# An antibody Fv against a Nonomuraea DUF2442 domain-containing protein

Target: MDVGVTGYVRPRTLLLRWEDGEFAGLEIRARRASLETFFRFAPILDAGIDVSNPKGREEFLGLALEFGTYLVSWNVQDEDGHGNKTPVPCTPEEFVASDPRFFREVLDQWAEAIAGVPVPLDSRSPGGEPFPEASLPVEPLSPSLAS

Starting Fv, with VH and VL each numbered sequentially: VH: QVQLQQSGPGLVKPSGTLSLTCAVSGASISSDVLWSWVRQSPGRGLEWIGGIFGSGSTYYSPSLKSRVTMSVDQPKNQFSLHLTSVTAADTAVYYCARIIRGFHYWGQGTLVTVSS VL: DIQLTQSPSSLSVSVGDRVTITCRASQARKYFVAWYQQKPGKAPKLLLYAEDKLQSGVPSRFSGSGSGTDFTLTISSLQPEDFATYYCQHISGGIFFGGGTKVEIK

Folding the sequences together gives this model.
Amino acid sequence: MDVGVTGYVRPRTLLLRWEDGEFAGLEIRARRASLETFFRFAPILDAGIDVSNPKGREEFLGLALEFGTYLVSWNVQDEDGHGNKTPVPCTPEEFVASDPRFFREVLDQWAEAIAGVPVPLDSRSPGGEPFPEASLPVEPLSPSLAS
Amino acid sequence: QVQLQQSGPGLVKPSGTLSLTCAVSGASISSDVLWSWVRQSPGRGLEWIGGIFGSGSTYYSPSLKSRVTMSVDQPKNQFSLHLTSVTAADTAVYYCARIIRGFHYWGQGTLVTVSS
Amino acid sequence: DIQLTQSPSSLSVSVGDRVTITCRASQARKYFVAWYQQKPGKAPKLLLYAEDKLQSGVPSRFSGSGSGTDFTLTISSLQPEDFATYYCQHISGGIFFGGGTKVEIK
């Protein structure tokens, strides 16, 4: 039994942040995923689903909505016809309904964050647990995500 | 040290089934890694056939999906490839391999010839 | 599907030459690229992963670079043991290999 009351808790989420380009200022907190989970979404990452037919479109939508459940929070806002800014709920439905370029950009950034940080298998912890990623940030949500 | 050891017949008749097994030592088949099969022929180069996780979840190349199955035998720490309805075009060297951030661990390779 | 175009398909070079091999993906992606060396009768050997990260035990004369659609493997000073075929590989939702580049002695 551990002697201390608390220990280091491995982060369950990561922060995707766009500092420049078309999406500068965008921040999204997403759940971490296993390699197996990354490969579950492979068909929507490389356009491996034939969306020219209804069955393919249904399959794509199902995977896209499932991926959307990995998005925890974001700072996306809409502007109404009076200039008022309101938060867009971070939901799978809102994500899937988004602009196709936004949809693709979020997918790509998440995939890079999951697959682009190498975790050497030979350095795994005793007992078979995945080695914690050394560069994974645990960051609070920015004030803009709260509004 | 992770090692991948292949076994299975090197000659298969046309329209038959190609079956290969890869035994894993130095790592658990249940690790969060994709256990894969890759083949190579002079006319086609390297081609990923598909892969399987220890959970049983499979991912197959679209061009081969209709003819491929894979399985995991957790007690034996092994995974297997079955490719049905083979033709001469399936003649190749077959490798098992493990992907983490690239294919670092490969089996020794098995030349499978499809011939009457 | 992502298509990978490797160029050139072959090179005739001398020991000591700087060798550059390119790999172009059909779509811009932010996923990692890997490079492999293969000698006759042997399985491919991983050289580089995540575009520019050197696998343990690979000599420092090998380097990688690239982003978006364009990726490069460089051998700064070719050694006799470097005559081989080289492959790029991209992971983006499937696993895709380039067609290979055979590096031969001039």

Every structure and binding outcome here is a computational prediction, not a measurement.

## CDR-H3 and CDR-L3

Problem: The starting Fv has no reliable pose to read contacts from. Is it predicted to bind better with VH I100→F and R101→F?

Solution: Yes, better, and this variant becomes the reference. VH F101 packs against target L35 and A115, while VH F100 makes no lasting contact. Phenylalanine probably suits this nonpolar patch better than arginine, though neither mutation is tested alone.

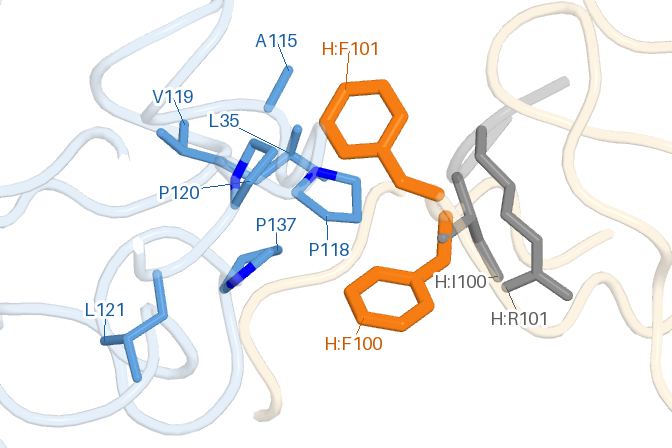
VH I100→F and R101→F near target L35, A115 and V119, with old side chains gray, new ones orange and target residues blue. Only one of the repeated predictions is pictured each time, with dashes for its possible hydrogen bonds; the description keeps to bonds found in a majority of the models.

Problem: VH F100 has no steady partner, and the VL G93 backbone hydrogen-bonds to target D46. Which ranks higher, VH F100→T with VL G93→L, or the reference?

Solution: The reference is predicted to bind more strongly. The variant has no dependable pose, so the cause is unclear.

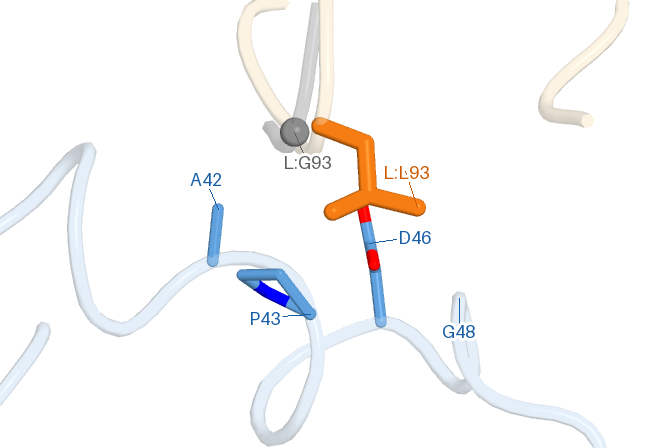
VL G93→L near target A42, P43 and D46.

## CDR-H2 and surrounding loops

Problem: VH F53 lies against target L35, E36 and F39, and VH S55 hydrogen-bonds to E36. Is the VH F53→Y, S55→Q version a better binder?

Solution: No, it is predicted to be far poorer, and its placement is uncertain. The added hydroxyl or the longer glutamine may disturb a close fit around target E36.

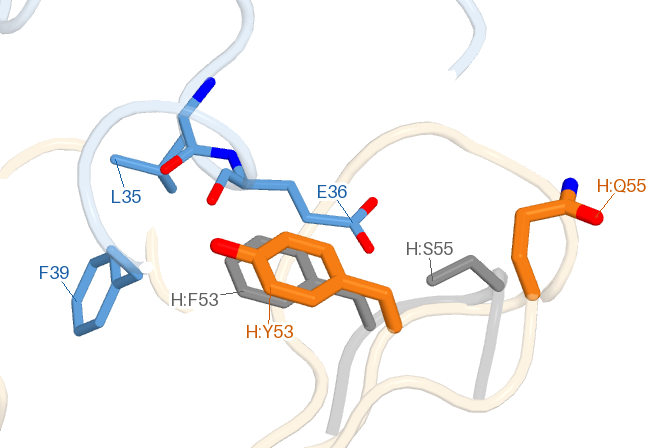
VH F53→Y and S55→Q near target L35, E36 and F39.

Problem: VH V33 grazes target L35, VH F100 is unengaged, VH F101 contacts L35 and A115, and VL I91 contacts F39. Do VH V33→A, F100→W and F101→L with VL I91→V compromise recognition?

Solution: No, predicted recognition is about the same, and the reference stays. In a shifted pose, VH A33 and VL V91 keep the old contacts. VH L101 retains only target A115, while VH W100 picks up L35, perhaps compensating.

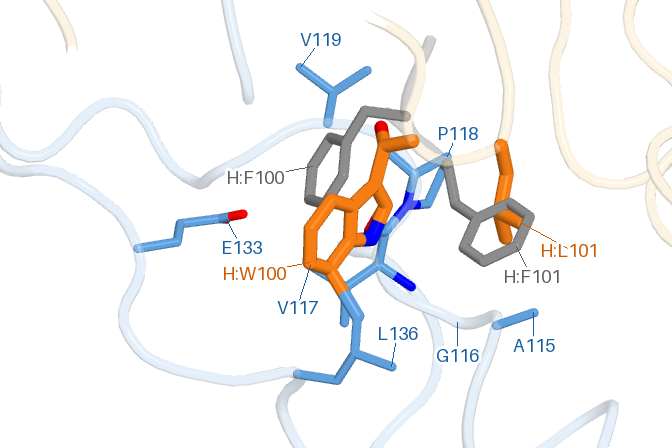
VH F100→W and F101→L near target A115, P118 and V119.

Problem: VH F53 covers target L35, E36 and F39, and VL S92 hydrogen-bonds to D46. Would VH F53→V with VL S92→A mature affinity?

Solution: No, predicted affinity erodes sharply, with no clear pose. Valine offers less packing surface and alanine lacks the hydroxyl, so two anchors may weaken together.

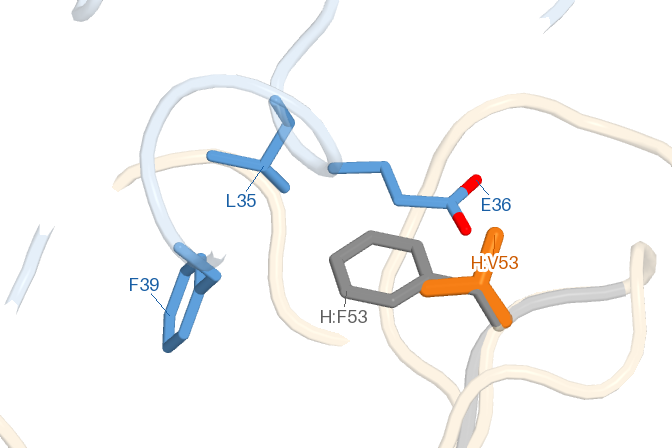
VH F53→V near target L35, E36 and F39.

Problem: VH D32 touches target S34 and L35 and hydrogen-bonds to the L35 and E36 backbone, despite E36's like charge. VH F53 and Y59 both contact F39, and VH F100 is free. Does binding improve with VH D32→S, F53→I, Y59→W and F100→M?

Solution: No, it is predicted to be much worse, without a convincing pose. Any relief of charge repulsion may be outweighed by lost backbone bonds or altered aromatic packing.

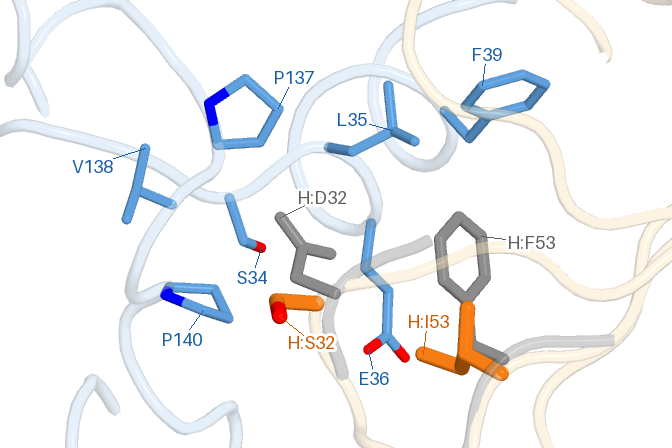
VH D32→S and F53→I near target S34, L35, E36 and F39.

Problem: VH F53 and F101 flank target L35, VL R29 brushes L45 and A47, and VL Y31 brushes D46. How do VH F53→E and F101→W with VL R29→N and Y31→F rank against the reference?

Solution: The reference is far stronger in prediction, and the variant cannot be placed reliably. Trading a ring for a negative charge beside target E36 is one plausible cause.

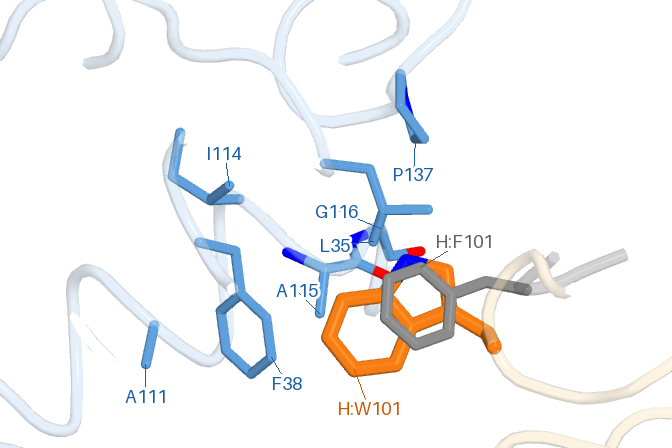
VH F101→W near target L35, F38, A111 and A115.

## CDR-L1, CDR-L3 and the VH loops

Problem: VH F100 lacks a partner. VL K30 touches target D108 and forms a salt bridge with E112, while VL S92 and G93 hydrogen-bond to D46. Do VH F100→H and VL K30→R, S92→T and G93→T make a better binder?

Solution: No, the two are predicted to be on par, so the reference stands. The pose moves: VH H100 reaches target V119, VL T92 packs against D46, and VL T93 keeps the backbone bond. VL R30 disengages, but VL R29 pairs with target D108 and VL Y31 meets E112, so gains and losses may cancel.

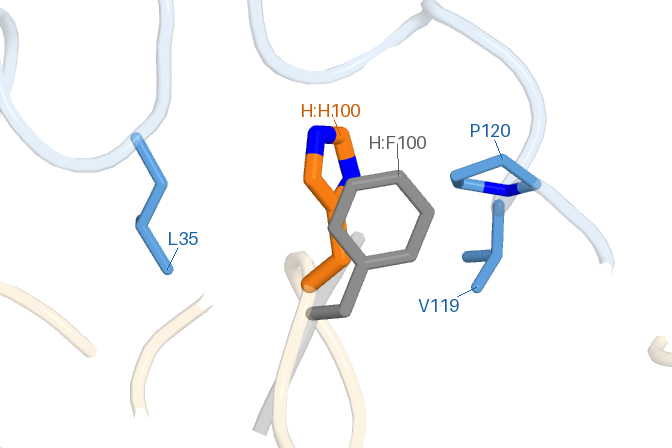
VH F100→H near target L35, V119 and P120.

Problem: VH D32 bonds to the target backbone, VH L34 contacts F39, VL R29 skims L45 and A47, and VL S92 bonds to D46. Is recognition compromised by VH D32→R and L34→I with VL R29→K and S92→A?

Solution: Yes, severely in the prediction, and no firm pose emerges. Arginine might seem to complement target E36, but it cannot accept backbone hydrogen bonds as aspartate can, which may matter more.

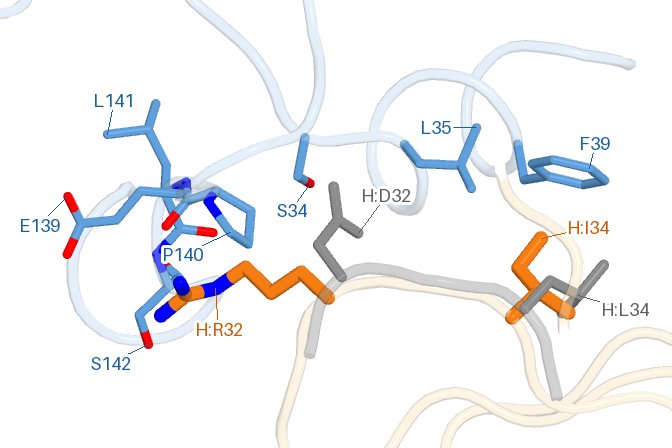
VH D32→R and L34→I near target S34, L35 and F39.

Problem: VH D32 and F53 both engage target L35 and E36, VL R29 lightly touches L45 and A47, and VL K53 has no stable contact. Are VH D32→E and F53→E with VL R29→K and K53→E affinity-maturing?

Solution: No, predicted affinity falls steeply, and the pose is unresolved. Extra negative charge probably suits this acidic target poorly.

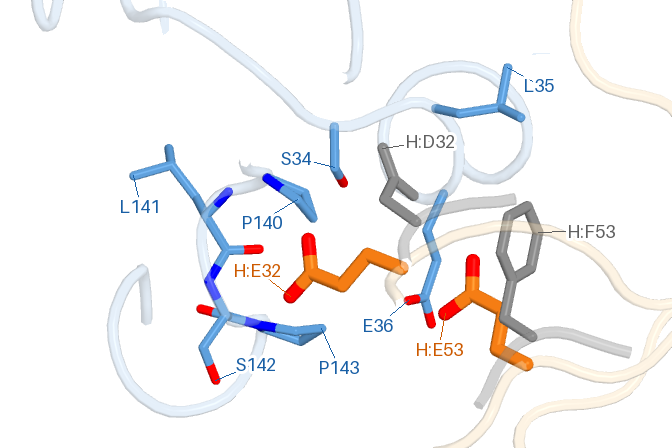
VH D32→E and F53→E near target S34, L35 and E36.

Problem: VH F53 rests on target L35, E36 and F39. VL R29 grazes L45 and A47, VL K30 pairs with E112, and VL S92 bonds to D46. Is binding better with VH F53→L and VL R29→W, K30→D and S92→M?

Solution: No, it is modelled as far worse, with no trustworthy pose. Aspartate at VL 30 would face target D108 and E112, likely turning attraction into repulsion, though the other mutations may contribute.

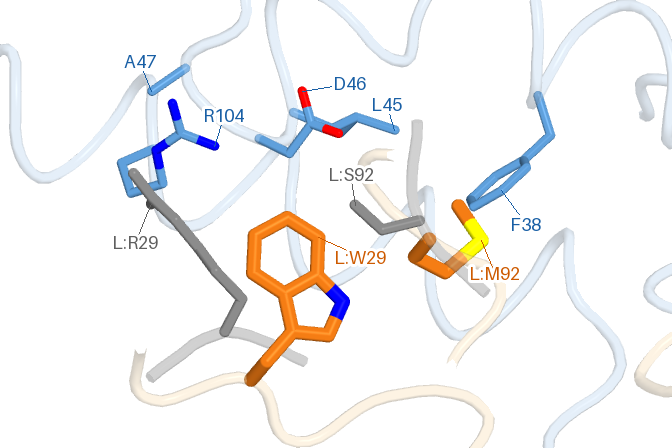
VL R29→W and S92→M near target L45, D46 and R104.

## CDR-H3 and the VL loops

Problem: VH F103 makes no steady contact. VL F32 touches target F38 and A115, VL I91 touches F39, and the VL G93 backbone bonds to D46. Which is stronger, VH F103→P with VL F32→L, I91→F and G93→S, or the reference?

Solution: The variant is predicted to be stronger and becomes the reference. In a shifted pose, VL F91 spans target F38, F39 and A42, and VL L32 keeps F38. VL S93 brushes A42, P43 and G48, and VH P103 brushes V119. VH F100 gains target F39, VL Y31 meets E112, and VL R29 forms a salt bridge with D108 as VL K30 loses its bridge to E112. Broader aromatic packing may explain the gain, but no mutation is isolated.

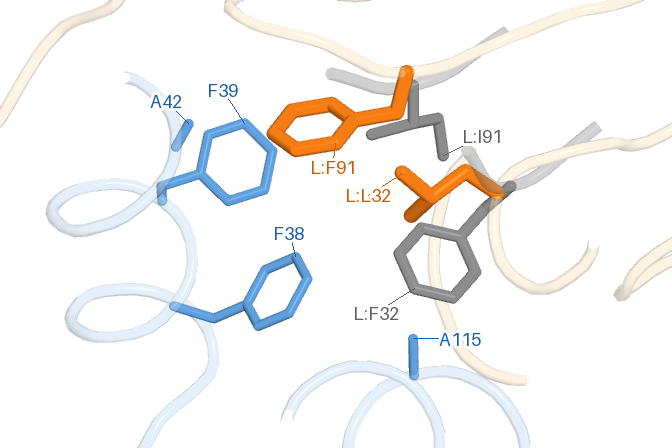
VL F32→L and I91→F near target F38, F39, A42 and A115.

Problem: VH D32 bonds to the target backbone, VH V33 grazes L35, VH Y105 is unengaged, and VL S92 sits against D46. Is the version with VH D32→E, V33→I and Y105→K plus VL S92→R a better binder?

Solution: No, it is predicted to be much poorer and has no settled pose. The longer side chains at VH 32 and VL 92 may not fit, even with suitable charges.

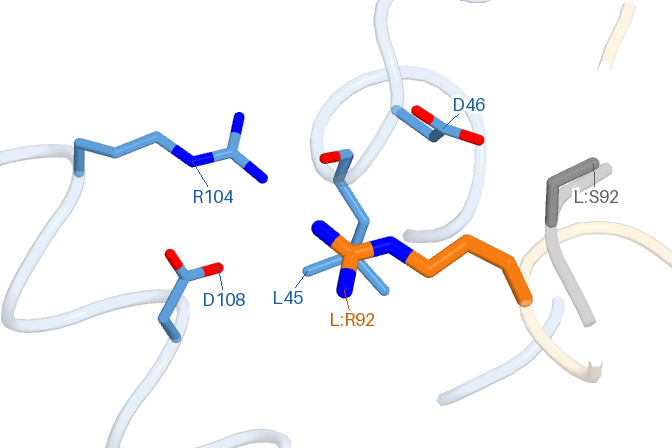
VL S92→R near target L45, D46, R104 and D108.

Problem: VH G102 just reaches target V119, while VH H104 and VL E51 and D52 have no lasting contacts. Do VH G102→H and H104→E with VL E51→K and D52→N compromise recognition?

Solution: No, predicted recognition improves greatly, and this variant becomes the reference. None of the new residues steadily touches the target, so their contacts do not explain the gain. The pose shifts: VH F101 gains target A111, VL R29 gains L45 and VL K30 gains D108, while VH F100 leaves F39 and VL Y31 leaves A111. Altered loop shape or reduced negative charge may help.

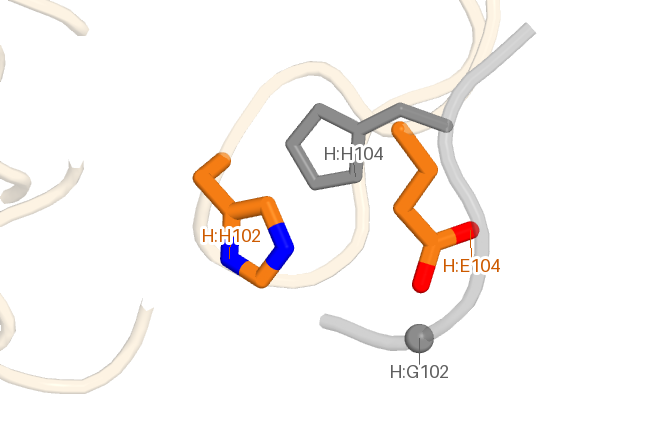
VH G102→H and H104→E, with no target residue close enough to draw.

## The whole interface

The best design carries VH I100→F, R101→F, G102→H, F103→P and H104→E, with VL F32→L, E51→K, D52→N, I91→F and G93→S. It is predicted to bind far better than the start, with moderate confidence in the interface.

Final Fv: VH: QVQLQQSGPGLVKPSGTLSLTCAVSGASISSDVLWSWVRQSPGRGLEWIGGIFGSGSTYYSPSLKSRVTMSVDQPKNQFSLHLTSVTAADTAVYYCARIFFHPEYWGQGTLVTVSS VL: DIQLTQSPSSLSVSVGDRVTITCRASQARKYLVAWYQQKPGKAPKLLLYAKNKLQSGVPSRFSGSGSGTDFTLTISSLQPEDFATYYCQHFSSGIFFGGGTKVEIK

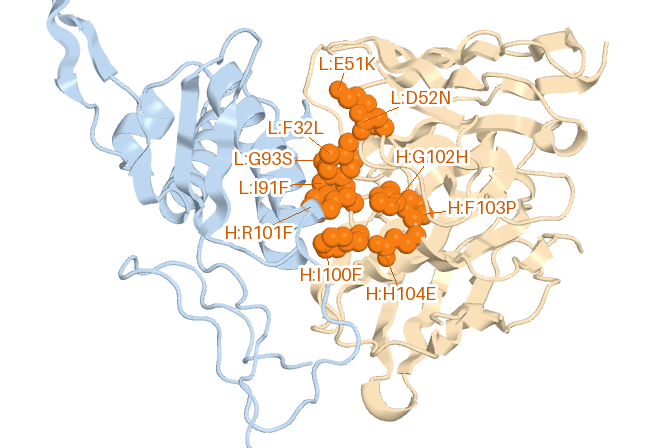
The final complex, with the target pale blue, the binder pale orange and side chains that differ from the start as orange spheres.

The predictions favor aromatic and other nonpolar side chains over the target's hydrophobic helical surface. VH F101 covers target L35, F38, A111, I114 and A115, and VH F100 covers L35, A115 and V119. VH L34, F53 and Y59 and VL F91 surround target F39, while VL L32 meets A111 and E112.

Around this core, they favor short polar residues: VH D32 for the backbone of target L35 and E36, VH S55 and S57 for E36, and VL S92 and S93 for D46. Positive side chains at VL 29 and 30 pair with target D108 and E112.

They argue against replacing VH D32 or F53, putting long side chains at VL 92, or placing acids opposite the target's acids. Every such variant fares far worse in prediction, although each also carries other mutations.